The target was an HMA (heavy-metal-associated) domain-containing protein from Bacteroidota. The site, bound in the models by a nanobody, spanned a helical surface and the loops beside it.

Target sequence: MKNIVFAVVCLFGVVTSNAQDKNKKMTFEVDGKCDMCKMRIEKAALNVDGVKYAVWDIPTHQLSLIVDEHKTNAMEIKTALVGVGHDTKELKASQEAYDNVHPCCKYRDDNTDDSEKH

Starting nanobody: QVQLVESGGGLVQAGGSLRLSCAASGRTLRFELMAWFRQAPGKEREFVAAVFLVGAKNYADSVKGRFTISRDNAKNTVFLQMNSLKPEDTAVYYCAAGGLFFPYRKKKFKLYWGQGTQVTVSS

This is the structural model for those sequences.
Amino acid sequence: MKNIVFAVVCLFGVVTSNAQDKNKKMTFEVDGKCDMCKMRIEKAALNVDGVKYAVWDIPTHQLSLIVDEHKTNAMEIKTALVGVGHDTKELKASQEAYDNVHPCCKYRDDNTDDSEKH
Amino acid sequence: QVQLVESGGGLVQAGGSLRLSCAASGRTLRFELMAWFRQAPGKEREFVAAVFLVGAKNYADSVKGRFTISRDNAKNTVFLQMNSLKPEDTAVYYCAAGGLFFPYRKKKFKLYWGQGTQVTVSS
């Protein structure tokens, strides 16, 4: 009796390992600075097919997403973000893509070396 | 309409090389970004490499040092030179491109996808 119940529980645990989630929550850092960055980042993420929710938090730089895993994944979303000029940990925008963001979104300026200012 | 057509896939032995091409056609003004993704059976589509209009490049760690992305801006074509191929590189390779500009409205960035080309690396 006890051994049969234990085996049934293990079987149910295995069945769940392969399901893709239509509402996968994910979060990652995206470089940006201001409300215009927020609008730009969120719009670029929502234009990716399968992204259902996108909120970028100004103080933490965290992009929170709800994503259909059948349609997209984090690296596809990061590719769209870098294409509009916003760096992630893995992908860096070209200088030209970065230069096309609004002046208040010049998030790289905080990393400028003092010797370059002079 | 934007069309992306991949070519250059095939069967190759481990340690071998292949060169993929992807040509964009239709009403394209300019692509800020062109990229390669790949999808093995039962896996999600994963990033391989990207190249910007001005030549800046990004690579996935798994292919860095073995693969080289490049582009010909005059022909709207992106290439992927794949060297030292491993069985783990077996996948359908997809071309992606983004960054269309409409003259009188704010830019809208969207990734466009090709149909894919099969790469099979045998042991």

All structures and binding effects here were computed, and none was tested experimentally. Residues are numbered sequentially along each chain, without an antibody scheme.

The starting binder laid its framework against target Asn73, Met75, Glu76, Thr79 and Leu91. Its CDR2 lay along the target's stretch from Leu91 to Glu96, and its CDR3 reached target Thr79, Ala80, Gly83 and Val84.

Mutating leucine 33 to serine and alanine 56 to serine in the starting binder appeared highly unfavorable to predicted binding. Leu33 in CDR1 had rested on target Thr79, and Ala56 in CDR2 on target Ser94. The mutant could not be placed reliably. Lost nonpolar contact may have been responsible, though neither mutation was tried alone.

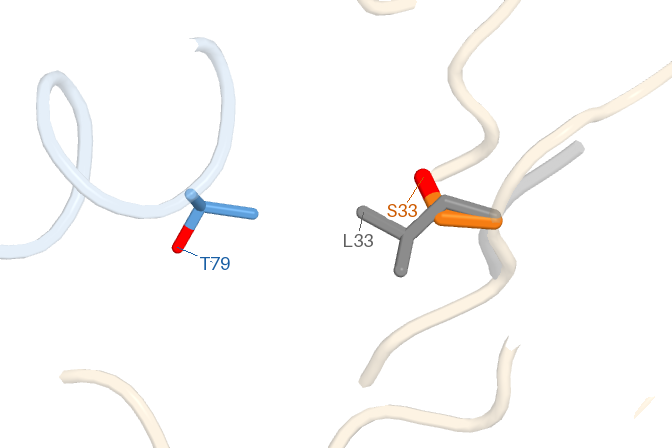
Leucine 33 to serine, overlaid on the earlier pose by target Thr79, with the old side chain gray, the new one orange and target residues blue. Dashes in these pictures mark polar contacts in a single prediction; the description keeps to bonds found in a majority of the models.

With glutamate 32 to glutamine and asparagine 58 to leucine, the nanobody ended up a much weaker predicted binder, with no dependable pose. Glu32 in CDR1 had only grazed the target. Asn58 in CDR2 had lain against target Leu91 and hydrogen-bonded to the backbone of target Lys92, a bond that leucine's side chain cannot make.

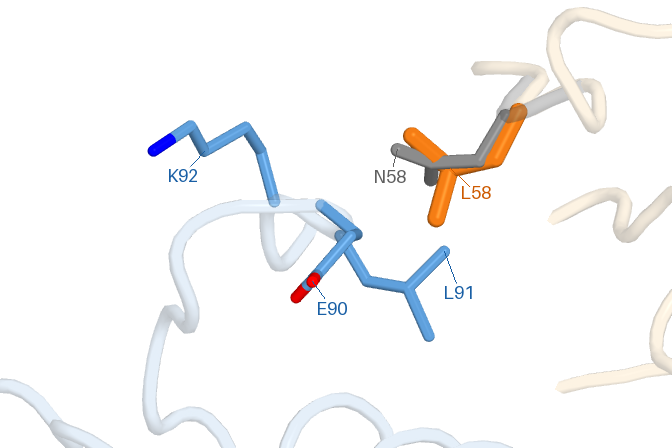
Asparagine 58 to leucine, overlaid on the earlier pose by target Glu90, Leu91 and Lys92.

Glutamate 32 to isoleucine alone made modeled binding far weaker and left the pose uncertain. Glu32 had merely brushed target Gly83, Ser94 and Ala97, so its contacts did not explain the loss.

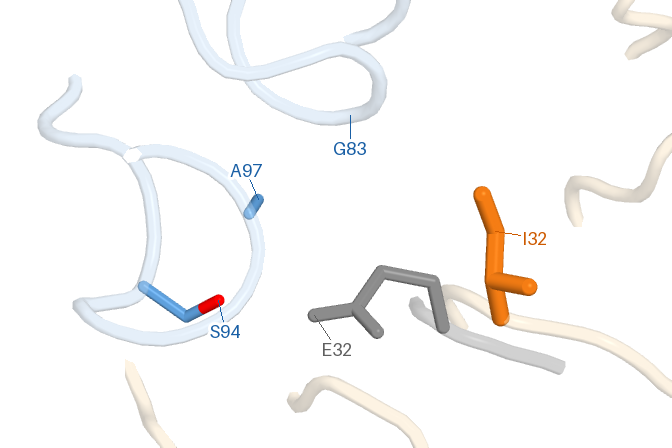
Glutamate 32 to isoleucine, with target Gly83, Ser94 and Ala97.

For glycine 98 to leucine with lysine 107 to serine, predicted affinity came out far ahead of the start. Neither CDR3 position had held a steady contact. Leu98 now sat on target Ala80 and Gly83, taking over Ala80 from binder Phe109, while Ser107 grazed target Lys43 and binder Phe52 gained contact with Gly83. Leucine plausibly filled space over these small helix residues, and removing a positive charge near Lys43 may also have helped. This mutant became the best design so far.

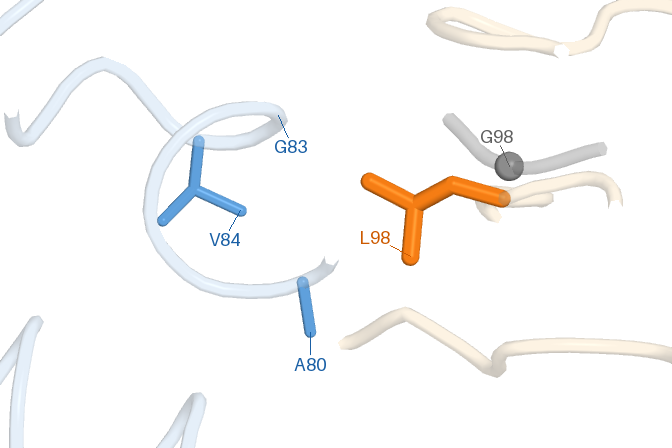
Glycine 98 to leucine, with target Ala80, Gly83 and Val84.

Given glutamate 32 to isoleucine, that design was expected to bind much less strongly. Glu32 now lay near target Glu96, and isoleucine removed this pairing of like charges while only skimming target Gly83. The contacts again offered no explanation, and Glu32 stayed.

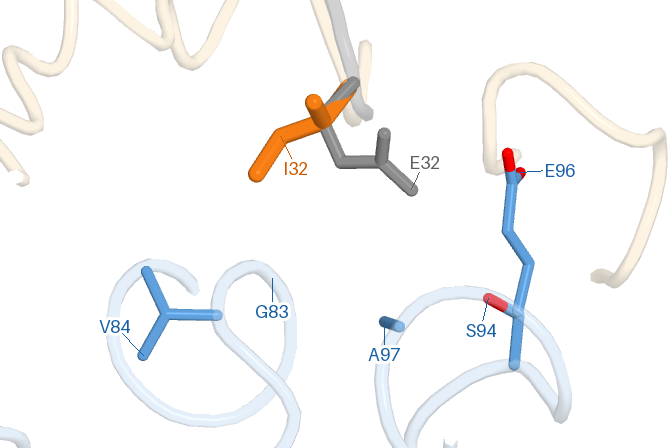
Glutamate 32 to isoleucine, with target Gly83, Ser94 and Glu96.

Phenylalanine 52 to serine with leucine 98 to alanine seemed very unfavorable to modeled binding. Phe52 in CDR2 had covered target Val82, Gly83, Ala93, Ser94 and Ala97, whereas serine held no steady contact. Ala98 met target Thr79 instead of Ala80 and Gly83. The pose shifted, and new hydrogen bonds from binder Glu32 to target Ser94 apparently could not replace the lost hydrophobic packing.

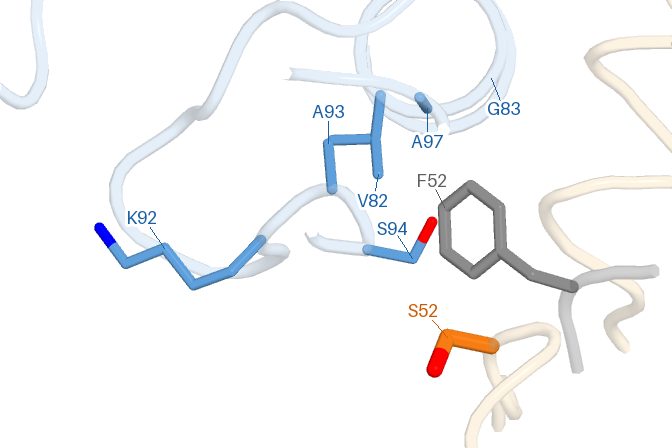
Phenylalanine 52 to serine, with target Val82, Gly83, Ala93, Ser94 and Ala97.

Swapping phenylalanine 52 to isoleucine and leucine 98 to tyrosine gave a far weaker predicted binder, with no reliable placement. Both side chains remained sizable, which suggested that shape mattered on at least one of the target patches, around Val82 and Ala80.

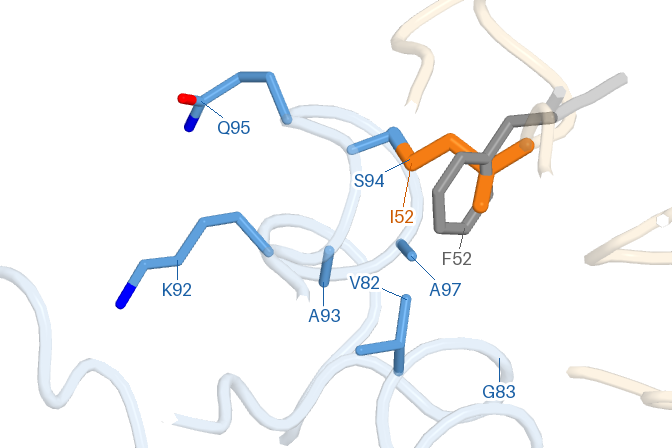
Phenylalanine 52 to isoleucine, with target Val82, Gly83, Ala93 and Ser94.

Alanine 56 to glycine made predicted binding stronger. Alanine had pressed on target Ser94, which glycine hardly reached. Binder Phe52 gained contact with target Lys92, binder Lys108 met target Asn47, and binder Glu32 was no longer close to target Glu96. Removing the methyl group may have let CDR2 settle more comfortably. Gly56 was carried forward.

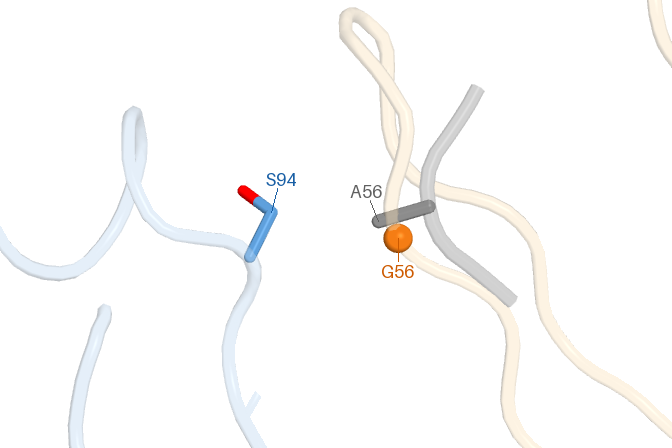
Alanine 56 to glycine, with target Ser94.

With phenylalanine 52 to isoleucine alone, computed affinity fell far behind the best design so far, and no pose was trustworthy. The flat ring had spread from target Val82 and Gly83 to Lys92, Ala93, Ser94 and Ala97, a span that a shorter, branched side chain probably could not cover.

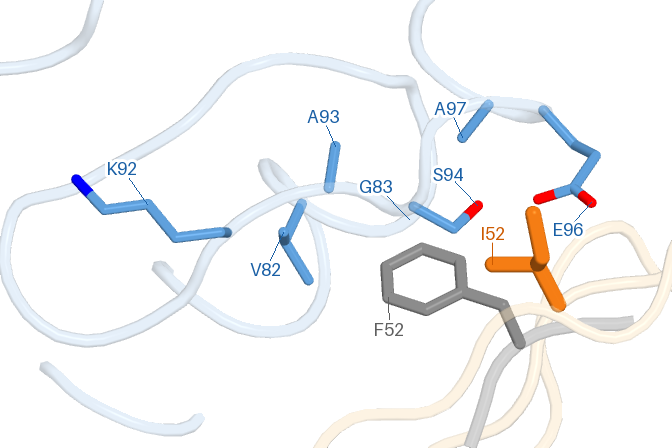
Phenylalanine 52 to isoleucine, with target Val82, Gly83, Lys92, Ala93 and Ala97.

After leucine 98 to tyrosine and serine 107 to glutamate, the binder was predicted to hold the target much less strongly. Tyr98 kept target Ala80 and Gly83 and added Val84. Glu107 formed no salt bridge with target Lys43 and lost even serine's light touch. The ring may have been too bulky, but the two effects could not be separated.

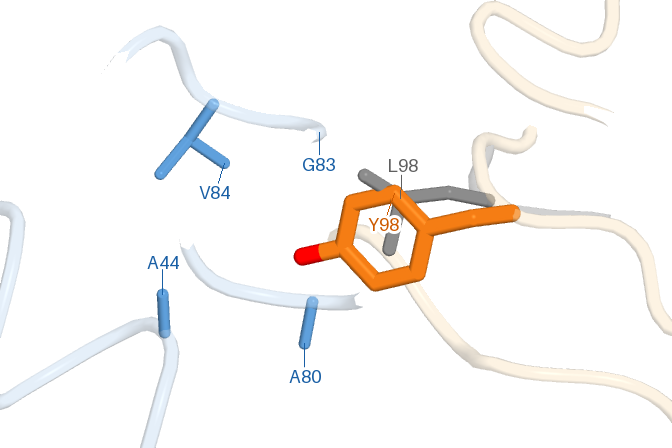
Leucine 98 to tyrosine, with target Ala80, Gly83 and Val84.

Valine 54 to aspartate with lysine 108 to alanine appeared favorable to predicted binding. Val54 in CDR2 had simply leaned on target Glu96. Aspartate kept that contact and hydrogen-bonded to target Ser94 and the Glu96 backbone, possibly outweighing the neighboring negative charge. In CDR3, Ala108 largely withdrew from target Asn47, while Ser107 gained a hydrogen bond to target Lys43. Either mutation could have contributed, and both entered the best design so far.

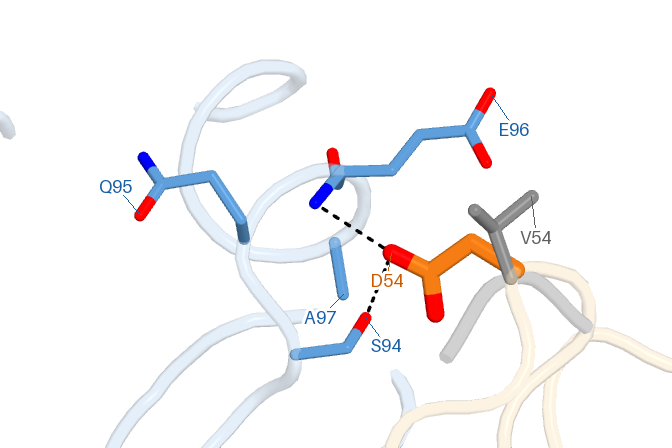
Valine 54 to aspartate, with target Ser94 and Glu96.

Bringing in aspartate 54 to histidine and serine 107 to leucine left a weaker binder in the models. His54 hydrogen-bonded to target Glu96 and avoided the like charge, but lost the bonds to that residue's backbone and to target Ser94. Leu107 traded the bond to target Lys43 for packing on target Val84. The short polar pair seemed the better fit.

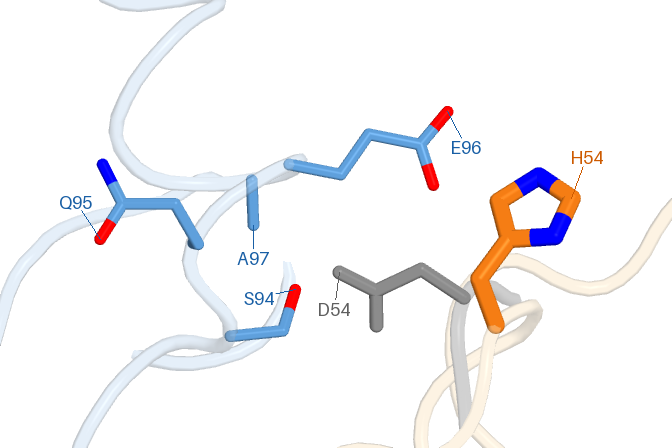
Aspartate 54 to histidine, with target Ser94 and Glu96.

Glutamate 32 to threonine with phenylalanine 52 to threonine made predicted binding far weaker. Thr32 gained a hydrogen bond to the backbone of target Gly83, but Thr52 retained only target Ser94, giving up Val82, Ala93 and Ala97. Binder Ser107 also lost its bond to target Lys43. The new polar contact apparently could not offset these losses.

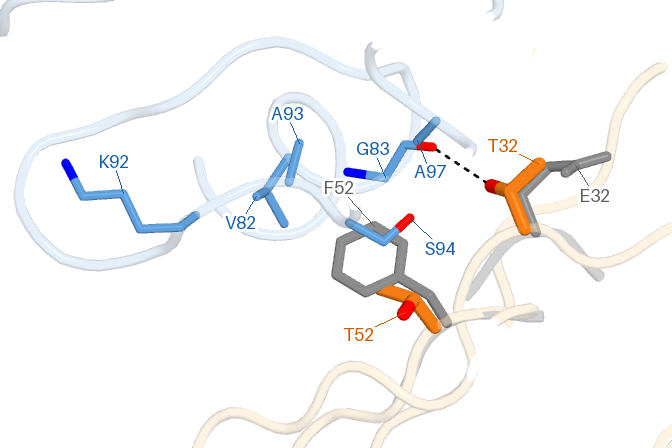
Phenylalanine 52 to threonine and glutamate 32 to threonine, with target Val82, Gly83, Ala93 and Ser94.

For phenylalanine 52 to serine with phenylalanine 101 to tryptophan, modeled affinity came out behind the best design so far. Ser52 only grazed target Ser94, while Trp101 in CDR3 reached target Asn47 from a position that had lacked steady contact. Binder Leu33 let go of target Thr79, and binder Ser107 of target Lys43. Tryptophan may have softened the loss of the ring at 52, but was never tried alone.

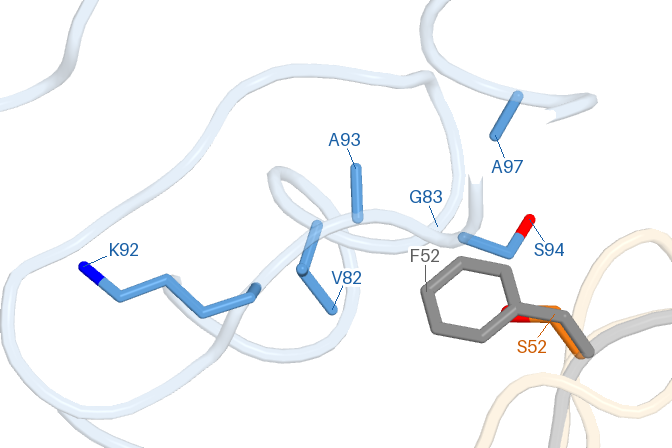
Phenylalanine 52 to serine, with target Val82, Ala93, Ser94 and Ala97.

Carrying asparagine 58 to phenylalanine, the binder was expected to bind far less strongly. The ring lay against target Leu91 and Lys92 but could not reproduce the hydrogen bond to the Lys92 backbone. As with leucine earlier, that backbone group may have been left without a polar partner.

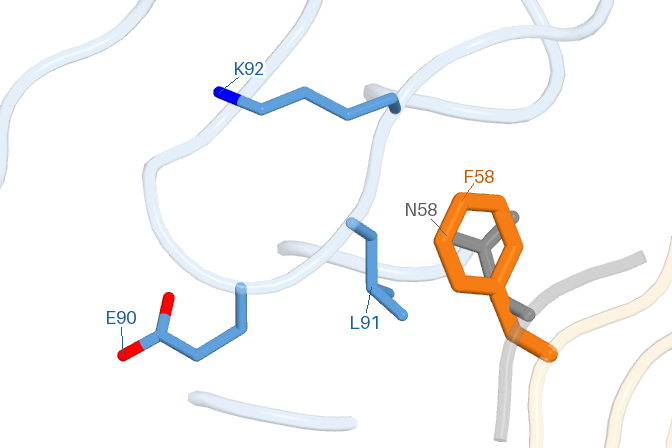
Asparagine 58 to phenylalanine, with target Glu90, Leu91 and Lys92.

Arginine 30 to serine with phenylalanine 52 to tyrosine seemed highly unfavorable to computed binding. Position 30 in CDR1 had no steady contact before or after. Tyr52 kept target Val82, Ala93 and Ser94, lost Ala97 and hydrogen-bonded to the Lys92 backbone. The hydroxyl may have displaced the ring, or Arg30 may have mattered indirectly; the contacts did not settle it.

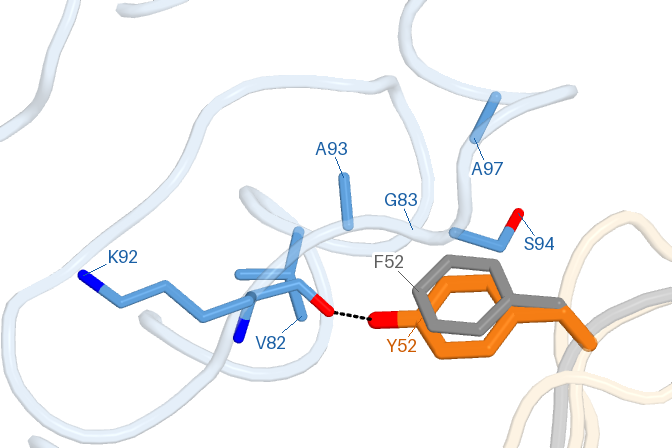
Phenylalanine 52 to tyrosine, with target Val82, Lys92, Ala93, Ser94 and Ala97.

The best design overall combined valine 54 to aspartate, alanine 56 to glycine, glycine 98 to leucine, lysine 107 to serine and lysine 108 to alanine. It had a confidently modeled interface and far better predicted binding than the start.

Final nanobody: QVQLVESGGGLVQAGGSLRLSCAASGRTLRFELMAWFRQAPGKEREFVAAVFLDGGKNYADSVKGRFTISRDNAKNTVFLQMNSLKPEDTAVYYCAALGLFFPYRKSAFKLYWGQGTQVTVSS

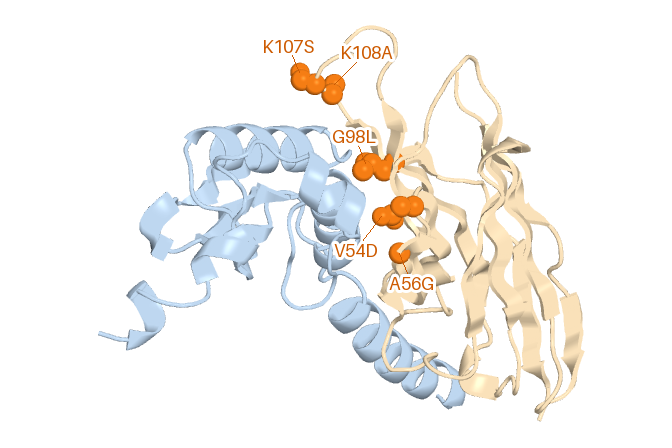
The final complex, with the target pale blue, the binder pale orange and side chains that differ from the start as orange spheres.

For this target, the predictions favored fitted hydrophobic side chains at the center: binder Phe52 across target Val82, Ala93, Ser94 and Ala97, Leu98 over target Ala80 and Gly83, and Leu33 on target Thr79. Around them they favored short polar side chains, with binder Asn58 bonding to the target's Lys92 backbone, Asp54 to target Ser94 and the Glu96 backbone, and Ser107 to target Lys43. Glycine was preferred at binder position 56. Support for the choices at 33, 54, 98 and 107 came only from paired mutations.

Binder Phe37, Phe47 and Trp113 covered the target's Met75, Glu76, Thr79 and Leu91 surface, Arg45 formed a salt bridge with target Glu76, and Phe109 met target Asn47 and Val84, though none of these was varied. The predictions argued against replacing Phe52, putting a hydrophobic side chain at 58, or changing Glu32 despite its slight contact. More tentatively, they disfavored alanine or tyrosine at 98 and glutamate or leucine at 107.